# Shaping a nanobody against an anti-sigma factor antagonist

A leucine sits on a helix of the anti-sigma factor antagonist from Eubacteriales, flanked by a phenylalanine and a methionine. That greasy stretch, with the loop after it and a nearby helix, was the site for this series of nanobody mutants. Nothing was tested at the bench: the structures and the effects on binding all came from computation.

The target: MDVSFSREGDSLVVMIEGEIDHHTASRVRERIDNKFLMEPVKNMILDLSRVTFMDSAGIGLILGRMNRVTSIGGKVTLRKPQPEIQRLLRMSKLEALVDLDA

The starting nanobody: EVQLVESGGGLVQPGGSLTLSCAASGFTVEDNAMAWYRQAPGKKRELVAGIKSADLTIYMDSVKGRFTISRDNAKNSVYLQMNSLRAEDTAVYYCATKPLIRRGSELVISSDRLWGQGTLVTVSS

This is the structural model for those sequences.
């Protein structure tokens, strides 16, 4: 599991590689929160194109980031989830709450 | 000229409390994310608490419920209230930001963190 960052306009782009599960979610959350704190942006893009596995801990991570970002008037976009991940997002009804860029 | 000056560190017994202050000049704390970091001997500097614009605060897990970050825009200052202090909270505490500095009608963003000089907190019997 690896996390890297870039910027696109008023958005922090978060590239996550590997697995987001109960073993990794806390570290991913910490990395994202620490970076987002100091970046002068309001929006967040979670690039899921290289996420190979995600469970309910990953859903919680996305919801937590959505709550933080929306509290300051920003939006969270989920970018290019693989088909298995997109199915999980649909089943957890997350699609209705965030922007999806497949 | 931008500057952060920490104060309020000292020696305190376990279970005690301290309030750290960070006075900012050359920019406004209201317009900037502000954070407290700490560095214990032999350890890496770590984020303790942060406040991003509006009401978004974050805390490292070990200090949640014990520490509170706040700011006073009228005094252009940020505070860290530390309660129920433990020996493992012993560290030099630093205030930090990446300031947005207004020049005429423009905002200019520093690429580097601005740090204060640090204030030592020692928790010992």
């Amino acid at each position: 599991m690896d996390v890297s960052f870039s910027r696109e306009g008023d958005s922090l782009v978060v590239m996550i590689e590997g697995e987001i599960d109960h073993h990794t979610a806390s570290r991913v959350r910490e990395r994202i929160d620490n970076k987002f704190l100091m970046e002068p942006v309001k929006n967040m893009i979670l690039d899921l194109s290289r996420v190979t596995f995600m469970d309910s801990a990953g859903i919680g991570l996305i919801l937590g980031r959505m709550n933080r970002v929306t509290s300051i008037g920003g939006k969270v976009t989920l970018r290019k989830p693989q088909p298995e991940i997109q199915r999980l997002l649909r089943m957890s009804k997350l699609e209705a709450l965030v922007d999806l860029d497949a | 000229e931008v500057q952060l000056v920490e104060s309020g560190g000292g020696l305190v017994q376990p279970g005690g409390s301290l309030t750290l202050s960070c006075a900012a000049s050359g920019f406004t704390v209201e317009d900037n994310a502000m954070a407290w970091y700490r560095q214990a001997p032999g350890k890496k500097r770590e984020l303790v608490a942060g406040i991003k614009s509006a009401d978004l605060t974050i805390y490292m897990d070990s200090v949640k419920g014990r520490f509170t970050i706040s700011r006073d825009n009228a005094k252009n200052s940020v505070y860290l209230q530390m309660n129920s202090l433990r020996a493992e909270d012993t560290a030099v505490y630093y205030c930090a930001t990446k300031p947005l500095i207004r020049r005429g009608s423009e905002l200019v963003i520093s690429s580097d963190r601005l740090w204060g000089q640090g204030t030592l907190v020692t928790v010992s019997s």

Residues are numbered sequentially along each chain, not by an antibody scheme. At the start, the binder's Ala33, Leu47, Lys52 and Ile58 surrounded that leucine, the target's Leu37. The CDR2 loop also reached the target's Arg68 and Ile72, while CDR3 covered its Met38 and Pro40. Each mutant was made from, and compared with, the best design so far, the incumbent.

## 1. Position 53

Methionine in place of Ser53, in CDR2, ranked higher and became the incumbent. Serine had only grazed the target's Ile72. Methionine rested against it, as did the binder's neighboring Ala54, so fuller nonpolar contact probably helped.

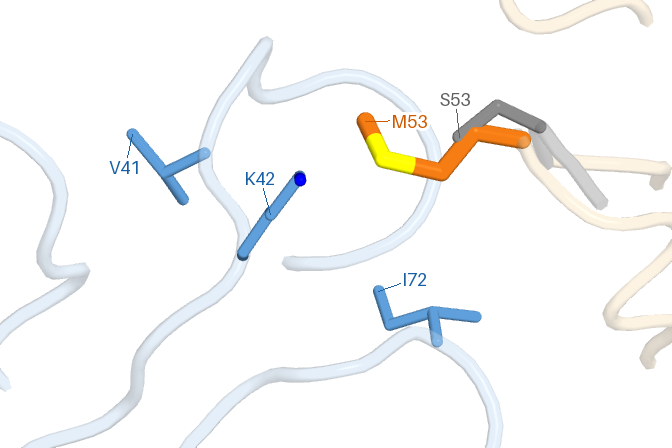
Methionine (new, orange) in place of Ser53 (old, gray), with target Val41, Lys42 and Ile72 in blue. Dashes in these pictures mark polar contacts in a single prediction; the discussion ignores those that don't recur across predictions.

## 2. Position 52

Leucine in place of Lys52, also in CDR2, ranked far lower. Lysine had lain against the target's Phe36, Leu37 and Ile72 while hydrogen bonding to the backbone of Phe36, Glu39 and Val41. Carbonyls exposed at the end of a helix suit an ammonium group, which leucine lacks. The mutant had no reliable placement on the target.

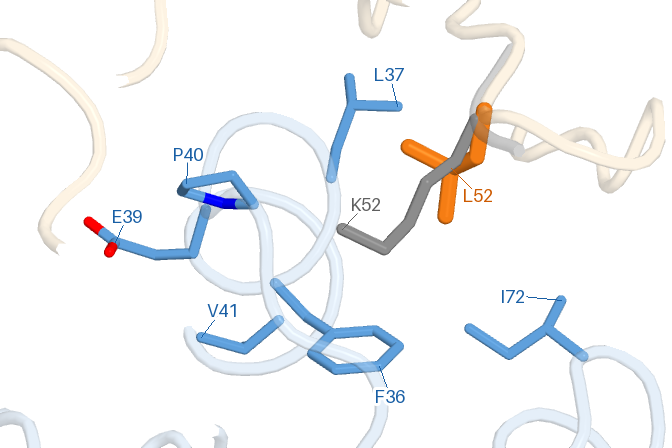
Leucine in place of Lys52, overlaid on the earlier pose beside target Phe36, Glu39 and Val41.

## 3. Position 35

With leucine in place of Ala35, in CDR1, predicted affinity was far lower. Alanine had lightly brushed the target's Leu37 and Met38. No convincing complex emerged, perhaps because the larger side chain lacked room.

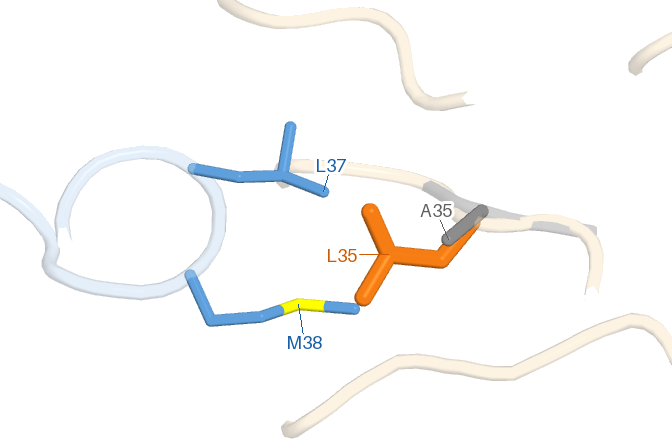
Leucine in place of Ala35, overlaid on the earlier pose beside target Leu37 and Met38.

## 4. Position 56

Glycine in place of Leu56 was predicted to diminish binding sharply. This CDR2 leucine had leaned on the target's Arg68 and Ile72. Glycine offers no side chain and loosens the backbone, either of which could explain why the binding geometry became uncertain.

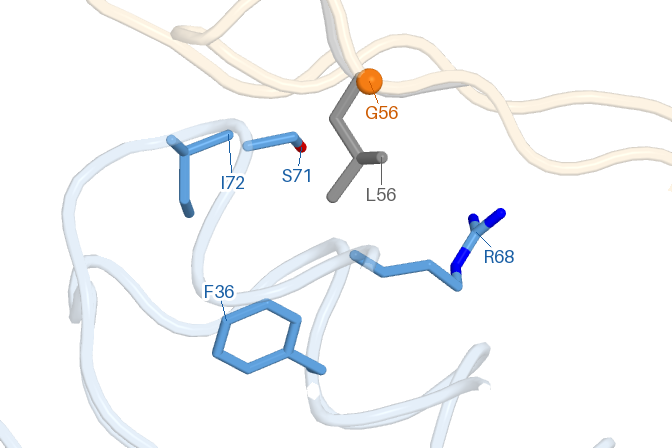
Glycine in place of Leu56, overlaid on the earlier pose beside target Arg68 and Ile72.

## 5. Positions 53, 58 and 113

Serine in place of Met53, leucine in place of Ile58 and phenylalanine in place of Arg113 together ranked higher, and all were carried forward. Serine gave up the contact with the target's Ile72, and the binder's Ala33 lost Leu37. Leu58 kept the target's Asp33 and Leu37 and added Asn34. In CDR3, Phe113 settled against the target's Met38, which arginine had scarcely reached. Aromatic rings pair well with methionine, but no single swap could be credited.

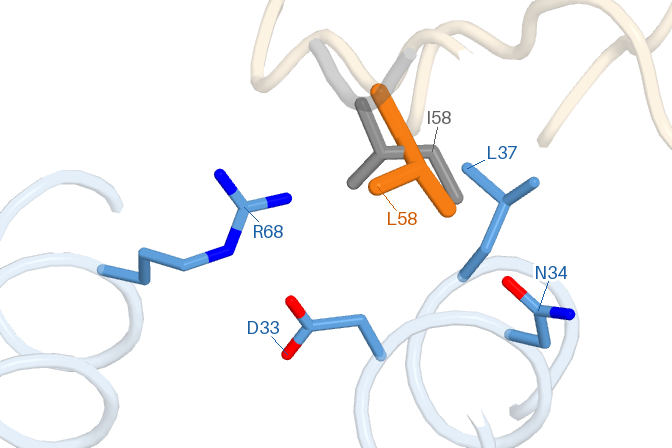
Leucine in place of Ile58, with target Asp33, Asn34, Leu37 and Arg68.

## 6. Positions 52, 56 and 58

A mutant with tyrosine in place of Lys52, glutamate in place of Leu56 and isoleucine in place of Leu58 ranked far lower. It could not be placed with confidence. Losing lysine's backbone bonds and bringing a charge beside the target's Phe36 and Ile72 were both plausible causes.

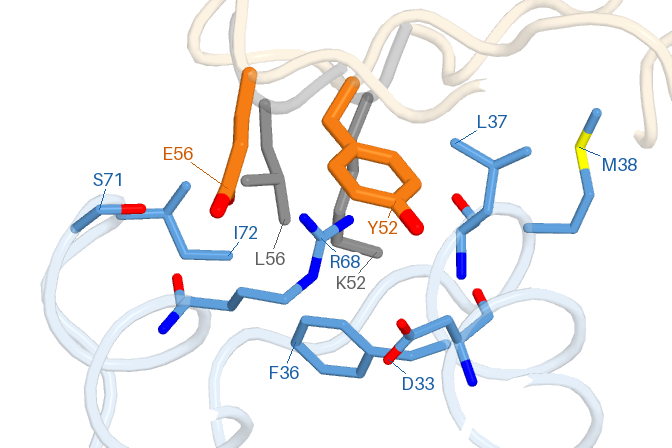
Tyrosine and glutamate in place of Lys52 and Leu56, overlaid on the earlier pose beside target Phe36, Leu37 and Ile72.

## 7. Position 97

Predicted affinity was much lower with tyrosine in place of Thr97, in CDR3. Threonine had made only glancing contact with the target's Met38. The mutant gave no dependable complex, possibly because the ring crowded the base of the loop.

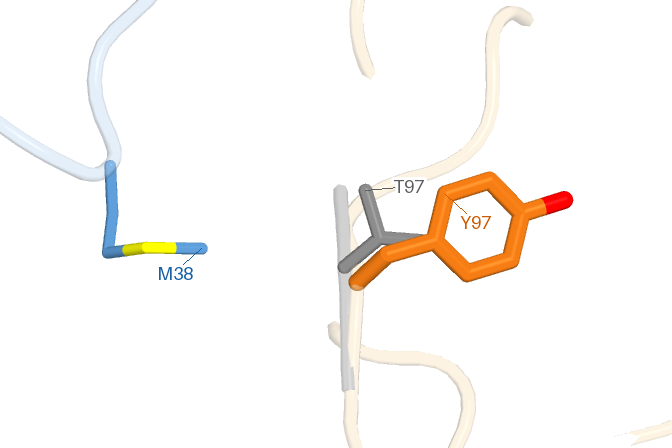
Tyrosine in place of Thr97, with target Met38.

## 8. Position 34

Tyrosine in place of Met34, in CDR1, ranked about level, and the incumbent stayed. Methionine had hardly met the target's Met38 and tyrosine made no lasting contact, which suggests a minor role at the interface. The binder's Lys98 gained contact with Met38, to no evident benefit.

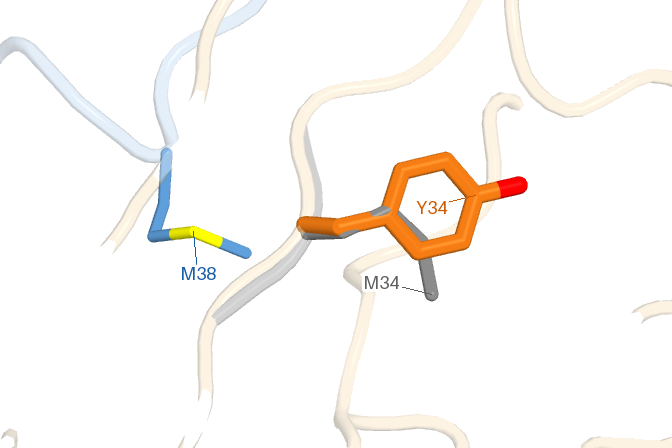
Tyrosine in place of Met34, with target Met38.

## 9. Position 52

Leucine in place of Lys52, now on the incumbent from mutant 5, ranked far lower. No trustworthy arrangement emerged, so the newer contacts apparently could not replace lysine's bonds to the target backbone.

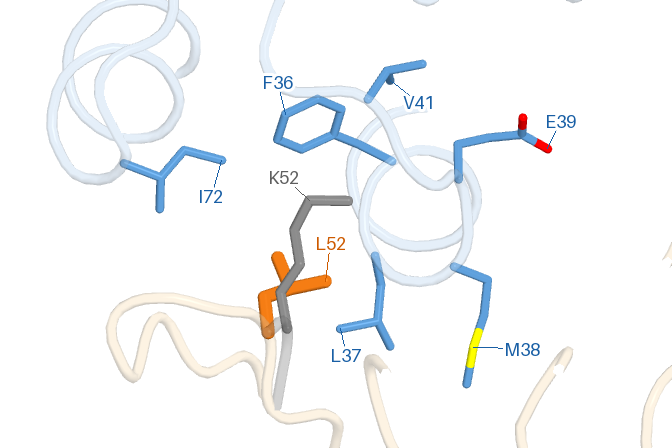
Leucine in place of Lys52, overlaid on the earlier pose beside target Phe36, Glu39 and Val41.

## 10. Position 52

Isoleucine in place of Lys52 was predicted to diminish binding greatly. The complex was again uncertain. Isoleucine branches differently from leucine but is equally unable to donate side-chain hydrogen bonds, which pointed to lysine's reach and charged tip as the missing features.

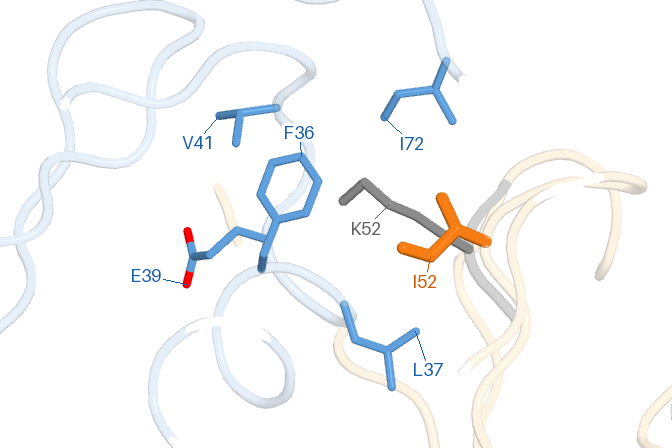
Isoleucine in place of Lys52, overlaid on the earlier pose beside target Phe36, Glu39 and Val41.

## 11. Position 58

Tyrosine in place of Leu58, in CDR2, ranked lower. It stayed against the target's Asp33 and Asn34 and added a hydrogen bond to Asn34, but lost Leu37. A polar bond that competes with water may have been poor payment for that hydrophobic contact.

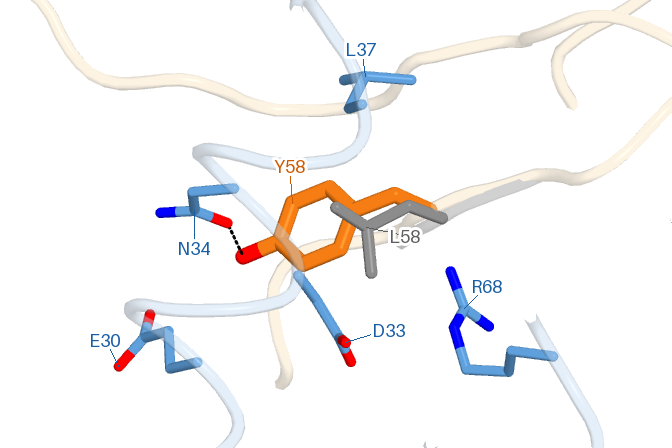
Tyrosine in place of Leu58, with target Asp33, Asn34 and Leu37.

## 12. Position 109

Arginine in place of Ile109, in CDR3, was predicted to boost binding and was kept. Both side chains lay against the target's Pro40, a contact arginine's long stem can supply. Elsewhere, the binder's Asp55 gained a backbone hydrogen bond to the target's Ser71, which may have helped. The binder's Lys98 also ceased to sit near the target's like-charged Lys35, although the lower-ranked mutant 11 had shared that relief.

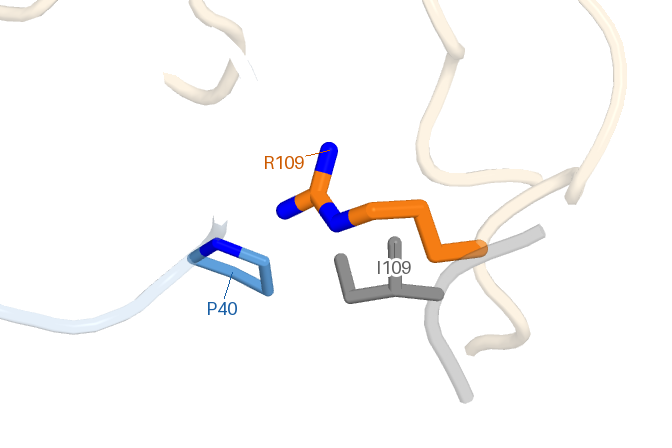
Arginine in place of Ile109, with target Pro40.

## 13. Positions 51, 98 and 109

Lysine in place of Ile51, phenylalanine in place of Lys98 and lysine in place of Arg109 together ranked far lower. Positions 51 and 98 still only skimmed the target's Leu37 and Met38, respectively. Position 109 let go of Pro40, while the binder's Leu100 took it up. These modest shifts did not explain so large a drop.

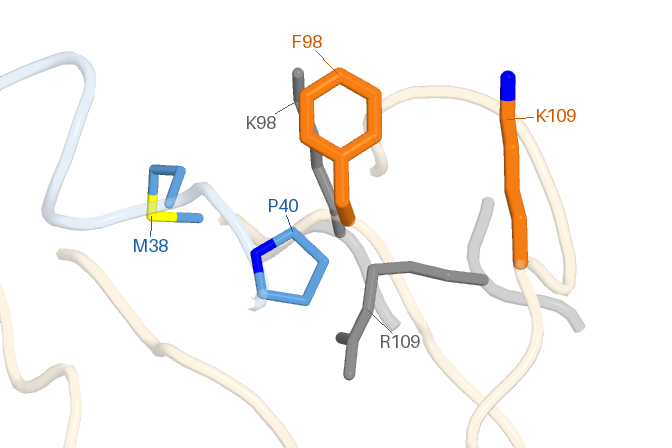
Phenylalanine and lysine in place of Lys98 and Arg109, with target Met38 and Pro40.

## 14. Positions 35, 56 and 57

With threonine in place of both Ala35 and Leu56, and asparagine in place of Thr57, predicted affinity was far lower. No credible complex was found. Leu56 had covered the target's Phe36, Arg68 and Ile72, making its loss a likely contributor. Thr57 had bonded to Arg68 through backbone, which depends less on side-chain identity, but the effects could not be separated.

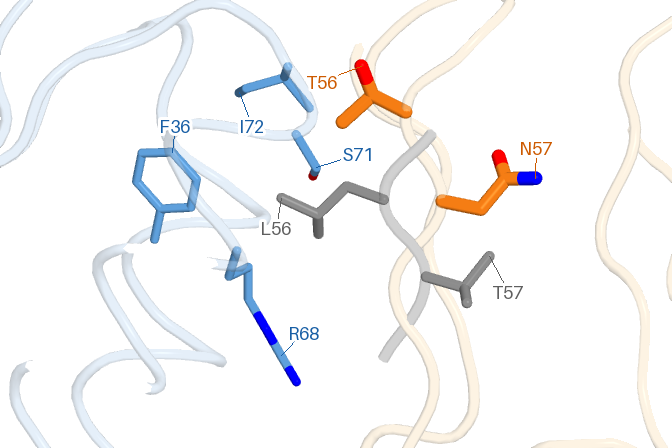
Threonine and asparagine in place of Leu56 and Thr57, with target Phe36, Arg68 and Ile72.

## 15. Position 52

Leucine in place of Lys52, this time alongside Arg109, ranked far lower. The nanobody was modelled in a different position, with Leu52 against the target's Leu63 and Leu94. That fitted the idea that lysine anchored it at the original site.

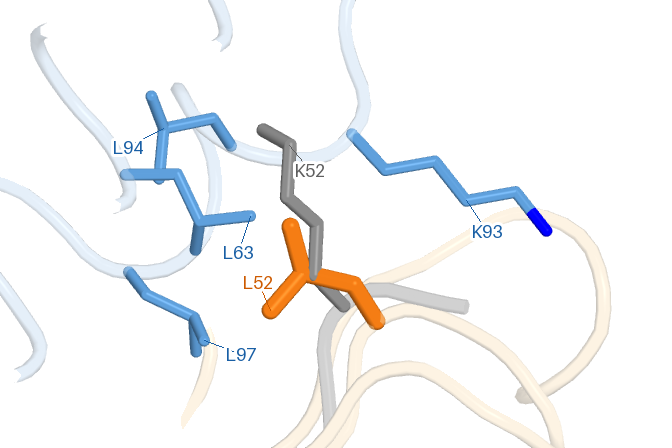
Leucine in place of Lys52, with the old binder overlaid on the new pose beside target Leu63 and Leu94.

## 16. Position 50

Tyrosine in place of Gly50, in CDR2, was predicted to diminish binding severely. Glycine had sat just within reach of the target's Leu37, and a ring probably filled the space that leucine needed. The mutant's placement was unresolved.

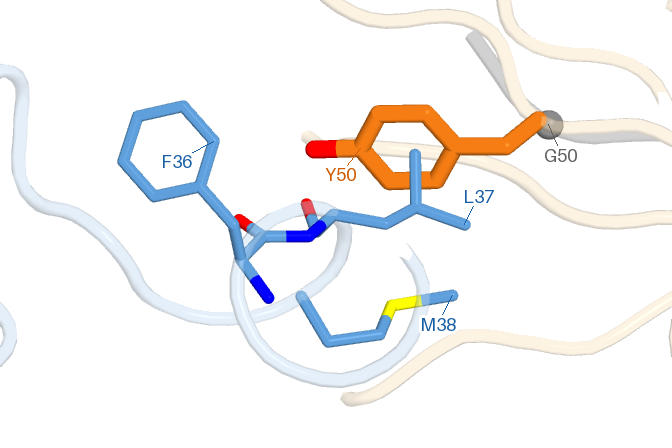
Tyrosine in place of Gly50, overlaid on the earlier pose beside target Phe36, Leu37 and Met38.

## 17. Position 35

Leucine in place of Ala35 ranked far below the incumbent. As in mutant 3, no reliable fit emerged, supporting the inference that space near the target's Leu37 and Met38 was tight.

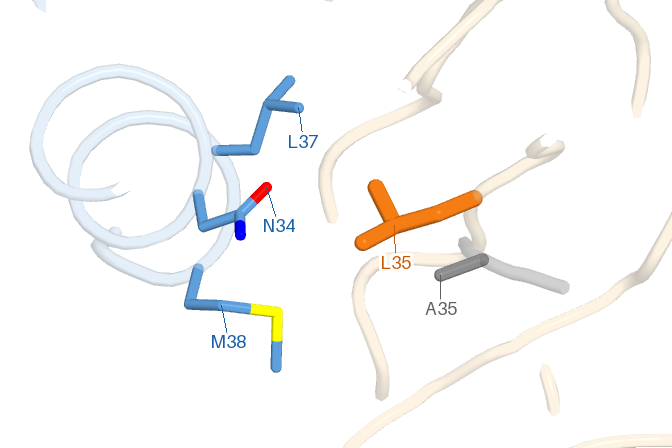
Leucine in place of Ala35, with target Asn34, Leu37 and Met38.

## 18. Position 56

Threonine in place of Leu56, on its own, gave much lower predicted affinity. Shorter and more polar, it presumably could not cover the target's Phe36, Arg68 and Ile72. This swap was enough to leave the complex in doubt without its companions from mutant 14.

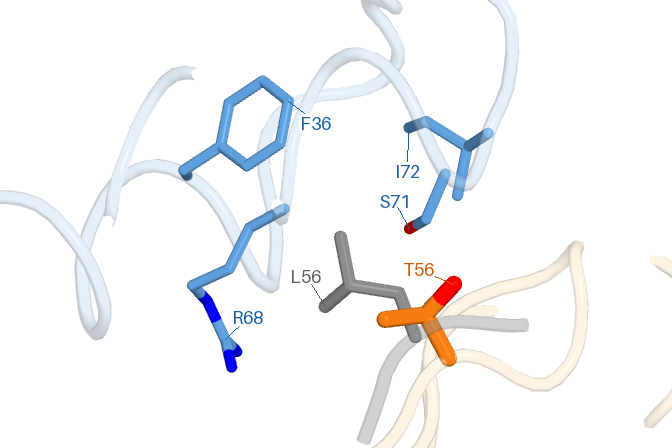
Threonine in place of Leu56, overlaid on the earlier pose beside target Phe36, Arg68 and Ile72.

## 19. Positions 50, 58 and 109

Combining methionine in place of Gly50, glycine in place of Leu58 and lysine in place of Arg109 ranked far lower. No clear binding mode remained. The swaps added bulk near the target's Leu37, removed a side chain touching Asp33 and Leu37, and changed the partner of Pro40. Any of these might have contributed.

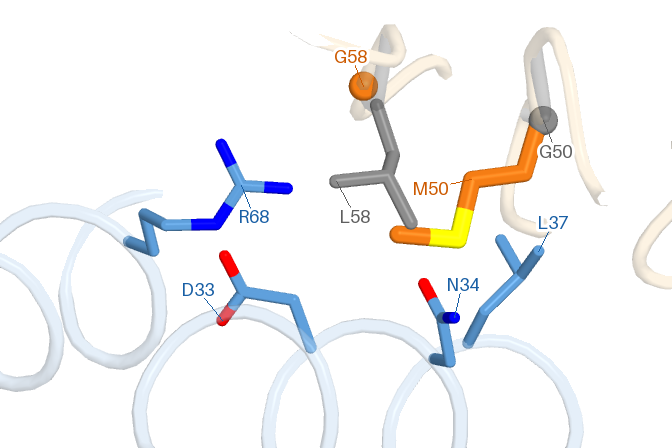
Methionine and glycine in place of Gly50 and Leu58, overlaid on the earlier pose beside target Asp33 and Leu37.

## What this target wants

Mutant 12 was the best overall. With Leu58, Arg109 and Phe113 as its only differences from the start, it ranked far higher, though its predicted interface was only moderately confident.

Its sequence: EVQLVESGGGLVQPGGSLTLSCAASGFTVEDNAMAWYRQAPGKKRELVAGIKSADLTLYMDSVKGRFTISRDNAKNSVYLQMNSLRAEDTAVYYCATKPLIRRGSELVRSSDFLWGQGTLVTVSS

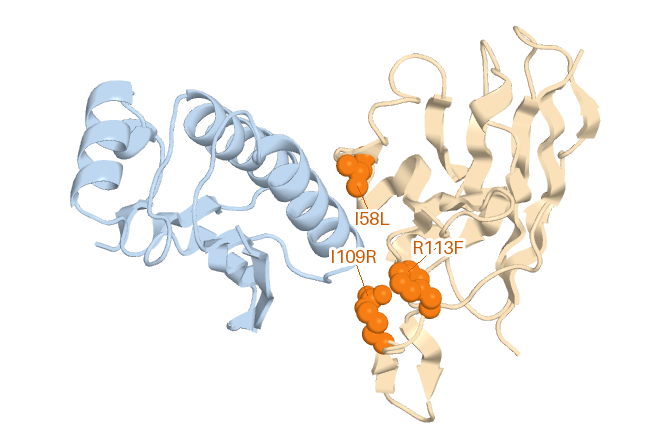
The final complex, with the target pale blue, the binder pale orange and side chains that differ from the start as orange spheres.

The predictions favored an interface carried by CDR2. Lysine at 52 bonded to the target backbone where helix turns into loop, leucine at 56 covered the target's Phe36, Arg68 and Ile72, and an aliphatic side chain at 58 met Leu37. Backbone hydrogen bonds at binder positions 55 and 57 accompanied these, while the framework set Leu47 against the helix and Asp61 in a salt bridge with the target's Arg29. In CDR3, the favored residues were arginine at 109, against the target's Pro40, and phenylalanine at 113, against Met38, though the latter was never tested alone.

The predictions argued against trading Lys52 for a hydrophobic residue, making position 56 small or polar, and putting tyrosine at 58. They also disfavored bulk at the binder's Ala35, Gly50 and Thr97, where small residues appeared to leave room for the target's Leu37 and Met38.